Designing a minibinder against a Halomonas HNH endonuclease

This site on an HNH endonuclease from Halomonas poses a mixed chemical problem. It exposes a helical strip of methionine, leucine and isoleucine, bordered by lysine and arginine. A binder has to cover the greasy surface while offering partners, or access to water, to the positive charges around it.

Target sequence: MLKSMLKIAQNTINSKTGSGYRKIYLSRYQQDEHACAGCKSTFPTSRIQVDHIIPQKHGGSNAITNLQAMCAPCNNAKSAKIDQLALKYSGAALVREIKKIYR

Starting minibinder, 91 residues: SRDEIITIKLYDAYDLIEELDDIDDEIVELEQAIANGDGDIDENKEKLATNIARYPIIRPRAIRLLRTIITLASDEPKVVSNLRQILEMIQ

Here is the predicted structure of the unmutated complex.
Amino acid sequence: MLKSMLKIAQNTINSKTGSGYRKIYLSRYQQDEHACAGCKSTFPTSRIQVDHIIPQKHGGSNAITNLQAMCAPCNNAKSAKIDQLALKYSGAALVREIKKIYR
Amino acid sequence: SRDEIITIKLYDAYDLIEELDDIDDEIVELEQAIANGDGDIDENKEKLATNIARYPIIRPRAIRLLRTIITLASDEPKVVSNLRQILEMIQ
């Protein structure tokens, strides 16, 4: 039942915004420059990707606390690292390993 | 803008419902582990009690937020209809 509620909630969000996690993050953090969670350098908003700390395909939520700013190179490196972890871990174990690196 | 506020609150409502779903899933897992004697029984019982206690704290926050969004989006029938459907399920 709760999973059905999540689907309805997501559909409602999509009807207003599309899949606009970037817009939500930037509405909360309206500064002109953002620190990359990977390299810690600052970048203008146009050069930041809004990233799920725990990816959606591994159960990551849309919560603001699961969103972060990343430059493209760091986001690509994170995706590659998570793919490597997924060869060894799954489910809750994979999520724990992701959090150890990207908390 | 009003649309931005509604969108932010929709994401907040999603997060609260997701937390309830996570709690419910963990309760099921802990009850099964306890019944099977899996893992540290005392630790699992403490986690179970924590999750059971969190659910009734979060549920009314989700309900109040959904009602707030319905009021804010009263001129958007699809939003209102969807959120009322959620309220019927959660109450």

Nothing here was measured: the structures were predicted, and each effect on binding was judged from a model's assessment of the interface.

The starting design laid helices 1 and 3 along the target's N-terminal helix, with acidic side chains meeting target Lys3 and Lys16. All changes below are in the binder. Each mutant was compared with the parent, meaning the best design up to that point.

1. Tyr14Leu was predicted to bind worse. In the middle of helix 1, the tyrosine had rested against target Leu6, Ala9, Gln10 and Ile13. With leucine, the binder could not be placed reliably, which suggests that a smaller, branched side chain was a poor substitute for the broad ring.

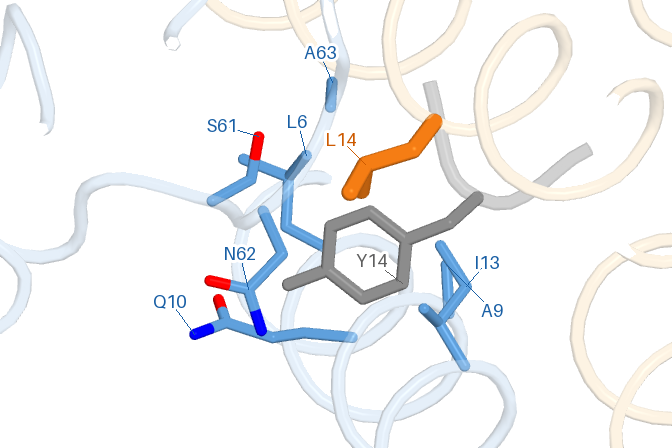
Tyr14Leu, with the old side chain in gray, the new one in orange, and target residues including Leu6, Ala9, Gln10 and Ile13 in blue. Only one of the repeated predictions is pictured each time, with dashes for its possible hydrogen bonds; the description keeps to bonds found in a majority of the models.

2. Thr7Tyr ranked lower than the parent. This helix 1 threonine had only grazed target Lys16 and Thr17, and the mutant's docking was uncertain. There was little contact to lose, so the trouble may have been finding room for the ring.

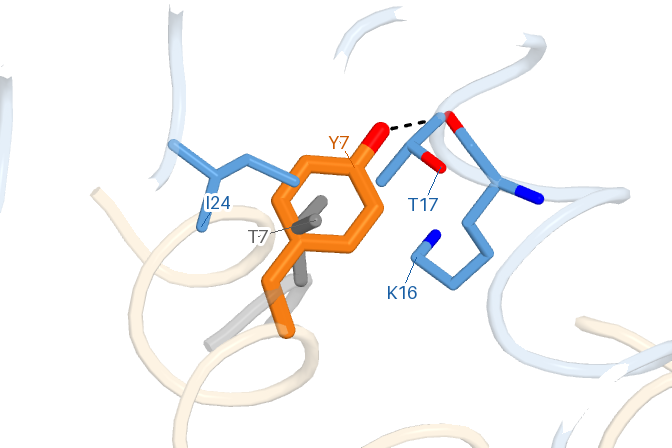
Thr7Tyr beside target Lys16, Thr17 and Ile24.

3. With Tyr11Phe, the modelled interface improved, and this mutant became the parent. The helix 1 ring kept its contacts with target Ile13 and Ile24 and added Ser27, Arg28 and Ile64. Removing the hydroxyl probably let it settle better among the isoleucines. Elsewhere, binder Glu18 gained contact with target Thr65, while binder Val79 lost target Lys16.

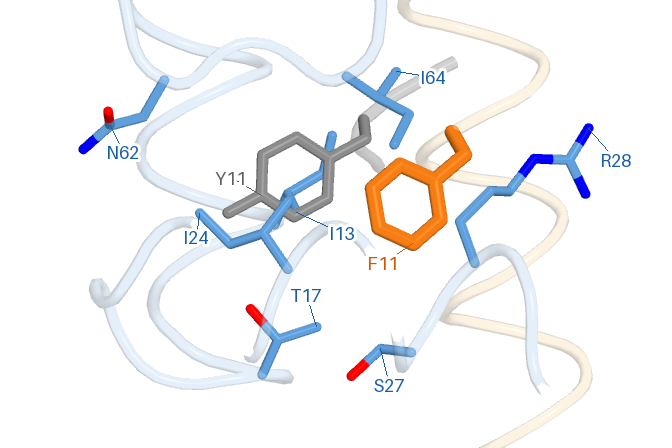
Tyr11Phe among target Ile13, Ile24, Ser27, Arg28 and Ile64.

4. Asp15Tyr was expected to be a weaker binder. The aspartate, on helix 1, had sat at the fringe of target Arg28, Ile64 and Thr65, and tyrosine found no consistent partner. Nearby contacts shifted, with binder Phe11 gaining target Ala63 but losing Ser27 and Arg28. An acid may simply suit the neighborhood of that arginine better.

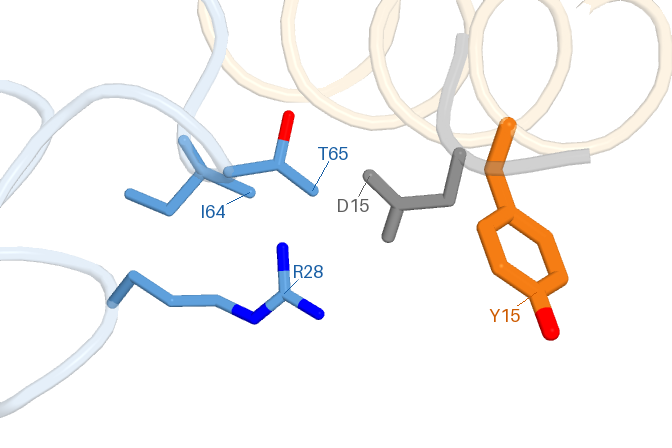
Asp15Tyr near target Arg28, Ile64 and Thr65.

5. For Glu4Arg/Leu20Ile, computed binding went down sharply. On helix 1, Glu4 had brushed target Gln30 and Leu20 had leaned on target Leu2. The mutant had no dependable placement. Charge reversal near a basic target or beta branching in the helix could be responsible, but neither was tested alone.

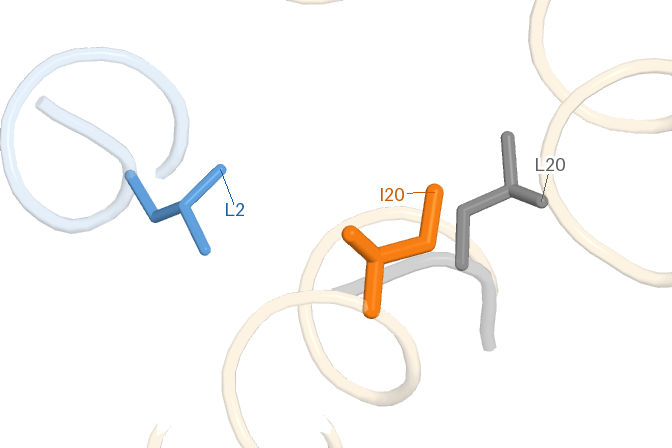
The Leu20Ile change next to target Leu2.

6. Phe11Leu/Met89Trp ranked far lower. Phe11 had occupied the patch around target Ile13, Ile24 and Ile64, while Met89 on helix 3 had covered target Met1, Met5 and Ile8. No clear binding mode remained. Shrinking one hydrophobic side chain may have left a gap, and enlarging the other may have caused crowding.

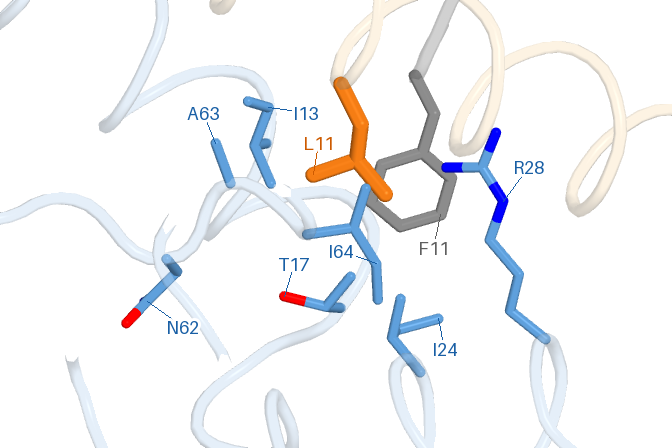
The Phe11Leu change with target Ile13, Ile24, Arg28 and Ile64.

7. Leu10Gln/Leu83Ala was predicted to bind much worse. Leu10 on helix 1 had lain against target Thr12 and Ile13, whereas Leu83 on helix 3 had scarcely reached that threonine. The complex became uncertain, perhaps because glutamine put a polar group on a greasy surface, or because alanine loosened the binder's own core.

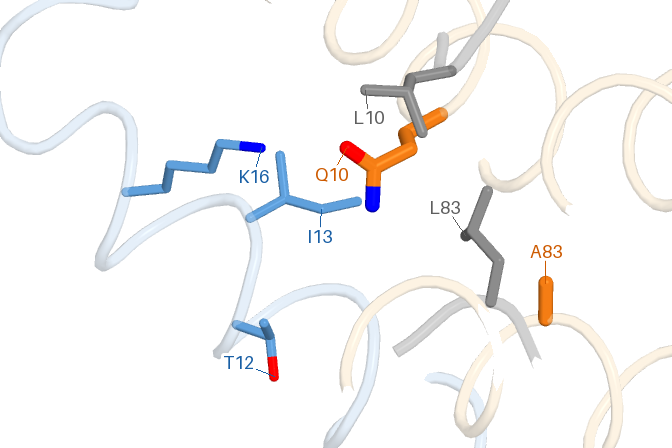
Leu10Gln/Leu83Ala opposite target Thr12, Ile13 and Lys16.

8. With Thr7Tyr/Asn82Phe, the modelled interface deteriorated badly. Thr7 had made only glancing contact, but Asn82 on helix 3 had touched target Ile8 and hydrogen-bonded to target Thr12, a bond that a phenyl ring cannot make. The mutant did not dock convincingly. Since Thr7Tyr had already ranked lower on the earlier parent, Asn82Phe cannot be assigned all the blame.

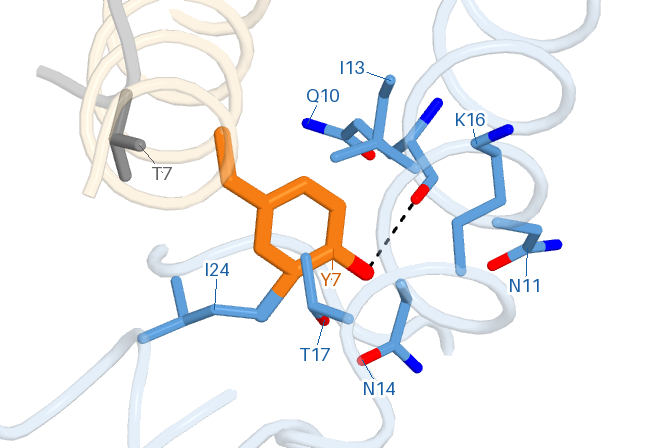
The Thr7Tyr change with target Ile13, Lys16, Thr17 and Ile24.

9. Tyr14Ala was expected to be a much weaker binder. In this parent the ring had spanned target Leu6, Ala9, Gln10, Ile13 and Ala63. A methyl group cannot cover that surface, which probably explains why the binder no longer had a well-defined position.

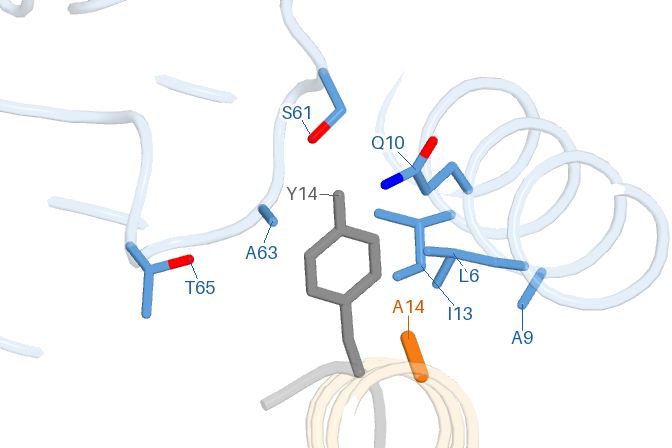
Tyr14Ala facing target Leu6, Ala9, Gln10, Ile13 and Ala63.

10. Glu18Tyr/Asp21Ile sent computed binding steeply down. Both helix 1 acids had touched target Leu6, with Glu18 hydrogen-bonded to target Thr65 and Asp21 salt-bridged to target Lys3. The mutant's placement was unreliable. Extra hydrophobic surface apparently did not repay the loss of these polar interactions, though the changes were not separated.

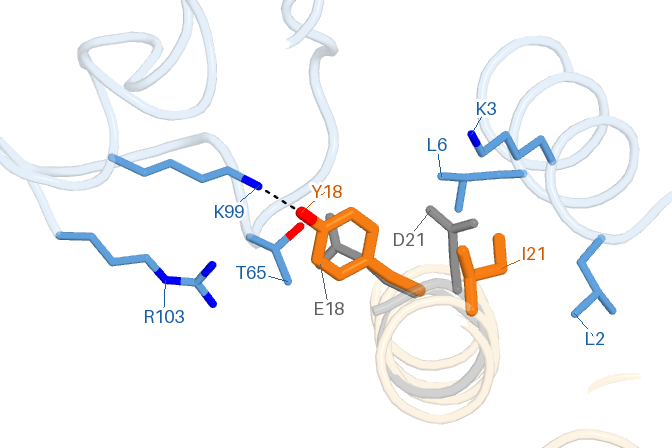
Glu18Tyr/Asp21Ile alongside target Leu2, Lys3, Leu6 and Thr65.

11. Tyr14Val/Met89Val ranked far below the parent. Tyr14 had covered the middle of the target's N-terminal helix and Met89 its beginning, and without them no trustworthy complex emerged. Valine is shorter than both and a poor helix former. The result fits the earlier changes at binder position 14, but leaves the effect of Met89Val unknown.

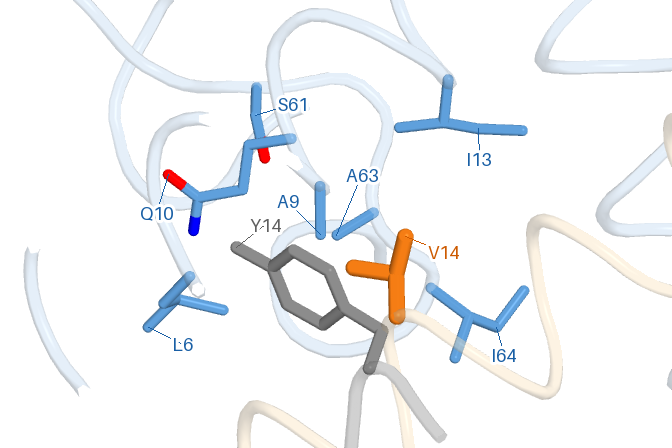
The Tyr14Val change against target Leu6, Ala9, Gln10 and Ile13.

12. Asp3Tyr was predicted to bind far worse. Near the start of helix 1, the aspartate had formed a salt bridge with target Lys16. Neutral tyrosine cannot replace that pairing, and the docking became doubtful, suggesting that this peripheral charge helped to position the helix.

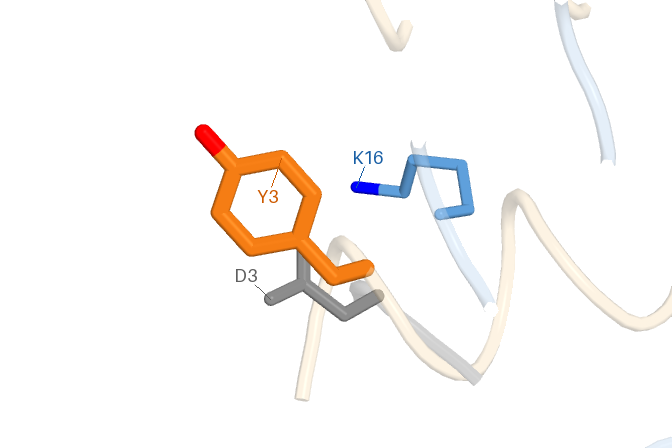
Asp3Tyr laid onto the parent's pose, near target Lys16.

13. With Leu10Tyr, the modelled interface deteriorated greatly. Leucine had fitted against target Thr12 and Ile13, whereas the tyrosine mutant could not be docked with any certainty. The space between the helices may be too tight for a ring, or unsuited to its hydroxyl.

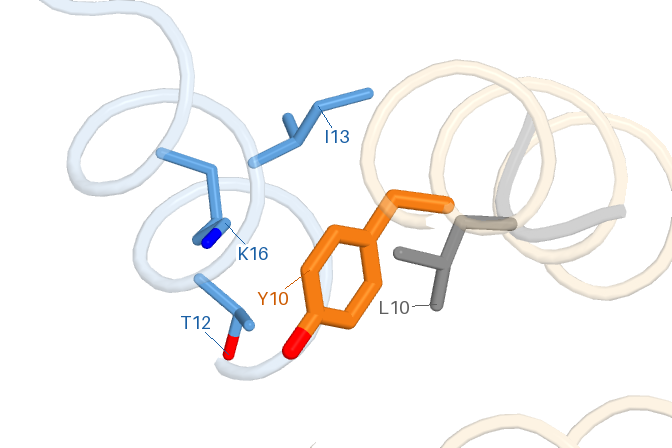
Leu10Tyr beside target Thr12, Ile13 and Lys16.

14. Gln85Phe ranked much lower. The glutamine on helix 3 had rested on target Ile8, where a hydrophobic ring might seem a reasonable match. Yet the mutant lacked a reliable binding mode, and the contacts do not explain why.

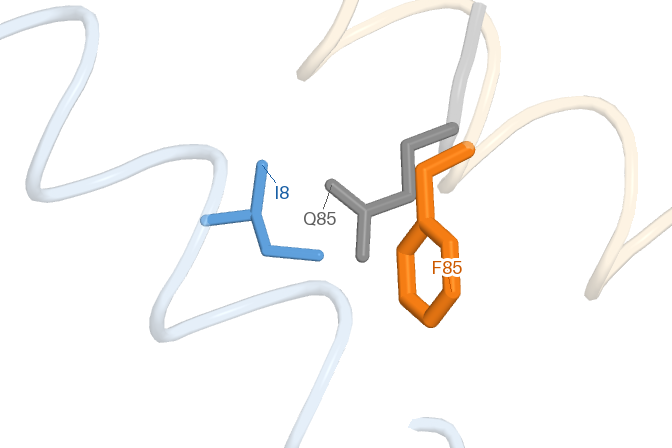
Gln85Phe superimposed on the parent's pose, next to target Ile8.

15. For Leu10Gln/Phe11Ile, computed binding went far down. These helix 1 neighbors had both contacted target Ile13, with the ring reaching on to target Ile24 and Ile64. The mutant's position was unresolved. Added polarity and lost aromatic surface are both plausible causes, and neither change was tried alone.

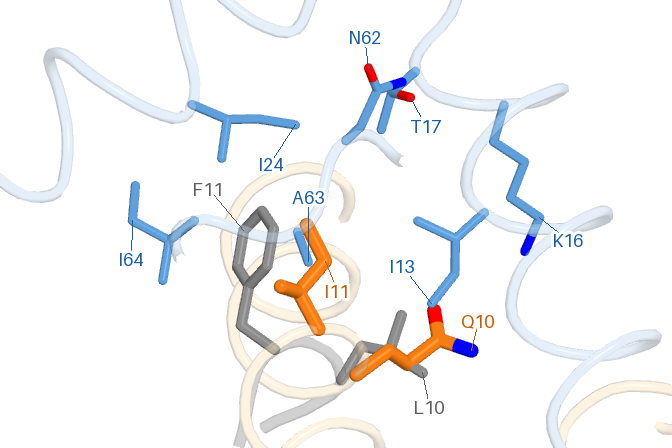
Leu10Gln/Phe11Ile with target Ile13, Lys16, Ile24 and Ile64.

16. Ile8Gln was expected to be a much stronger binder, and it joined Tyr11Phe in the parent. The binder's isoleucine, on helix 1, had only skimmed target Arg28. Glutamine hydrogen-bonded to the backbone of target Ser27 and engaged target Arg28 through both its side chain and its backbone. Binder Phe11 also gained target Thr17. An amide can both donate and accept hydrogen bonds, which probably suited this polar rim.

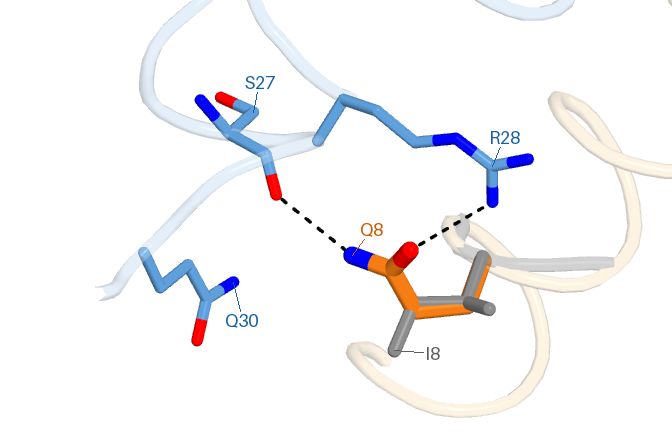
Ile8Gln near target Ser27, Arg28 and Gln30.

17. Gln8Glu was predicted to bind much worse than the new parent. The hydrogen bonds to target Ser27 and Arg28 disappeared, leaving only faint contact with the arginine. Binder Phe11 also lost target Thr17, and binder Tyr14 lost target Thr65. Glutamate has glutamine's shape but cannot donate to a backbone carbonyl, so a donor seemed to matter more here than an opposite charge.

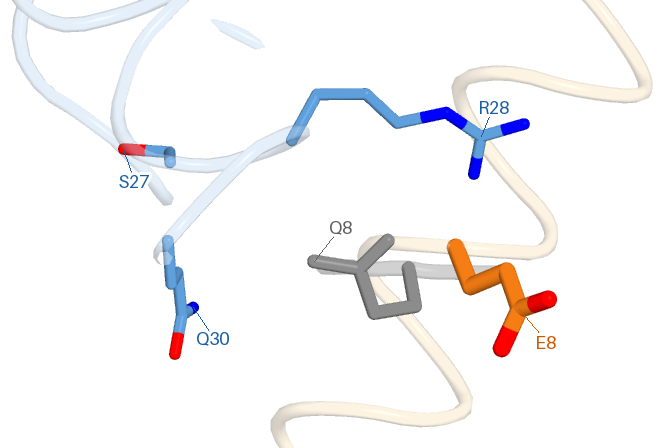
Gln8Glu with target Ser27, Arg28 and Gln30.

18. Gln8Met ranked far lower. Methionine made only light contact with target Ile24, Ser27 and Arg28, and the glutamine's hydrogen bonds were gone. The parent's salt bridge from binder Asp15 to target Arg28 went too. Similar length and flexibility were apparently not enough without the amide.

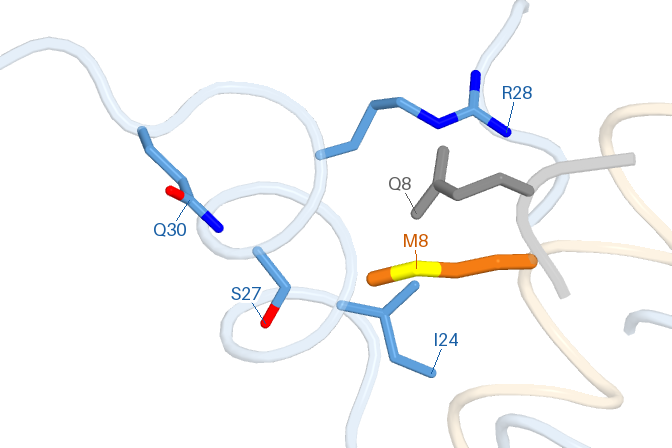
Gln8Met beside target Ile24, Ser27, Arg28 and Gln30.

19. With Asp15Glu/Ile17Leu, computed binding went up, and both helix 1 changes were kept. Glu15 preserved the salt bridge to target Arg28, while Leu17 contacted target Met5 in place of Leu6. Binder Tyr14, Leu20 and Met89 lost contact with target Thr65, Leu2 and Ile8, respectively, so the contacts alone do not explain the gain. A longer acid may reach the arginine more easily, and both new residues favor helices, but neither change can be credited separately.

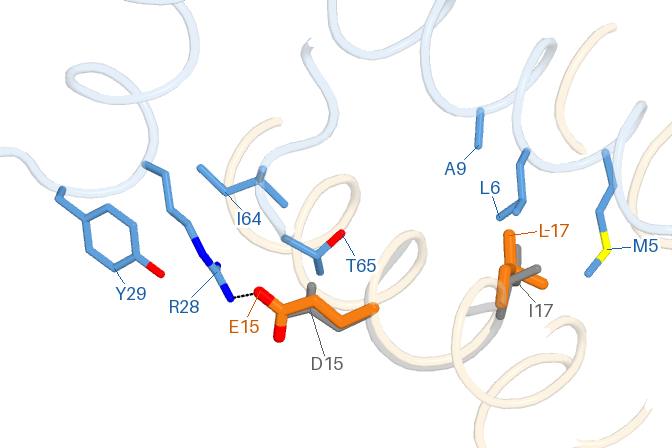
Asp15Glu/Ile17Leu with target Met5, Leu6 and Arg28.

The best design was Ile8Gln/Tyr11Phe/Asp15Glu/Ile17Leu. It was predicted to bind far better than the starting design, and its interface was modelled with confidence.

Final sequence: SRDEIITQKLFDAYELLEELDDIDDEIVELEQAIANGDGDIDENKEKLATNIARYPIIRPRAIRLLRTIITLASDEPKVVSNLRQILEMIQ

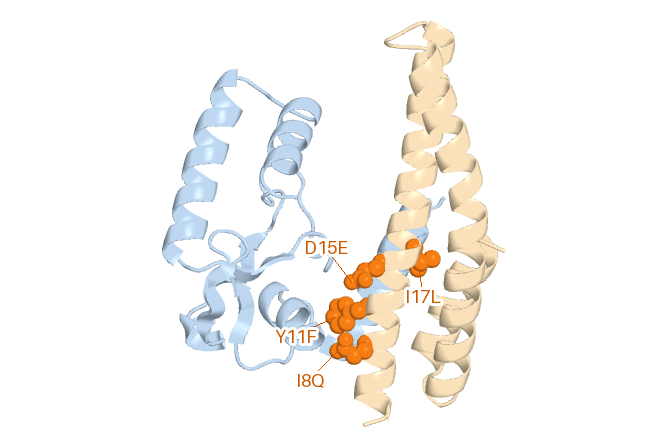
The whole final complex, with the target in pale blue, the binder in pale orange, and side chains that differ from the start as orange spheres.

For this target, the predictions favor a closely fitted hydrophobic center. That means binder Phe11 among target Ile13, Ile24 and Ile64, binder Tyr14 across the target helix from Leu6 to Ile13, and binder Leu10 against target Thr12 and Ile13. Binder Leu17, Ile86, Met89 and Ile90 cover target Met5, although their individual contributions were not isolated.

Around that center, the predictions favor specific polar partners: glutamine at binder position 8 for target Ser27 and Arg28, an acid at binder position 3 for target Lys16, and an acid at binder position 15 for target Arg28. The best design also pairs binder Asp21 and Asp25 with target Lys3, binder Glu18 with target Thr65, and binder Asn82 with target Thr12.

On the binder, the predictions argue against shrinking Tyr14, replacing the Gln8 amide with an acid or a hydrophobic group, and introducing aromatic rings at positions 3, 7, 10, 15 or 85.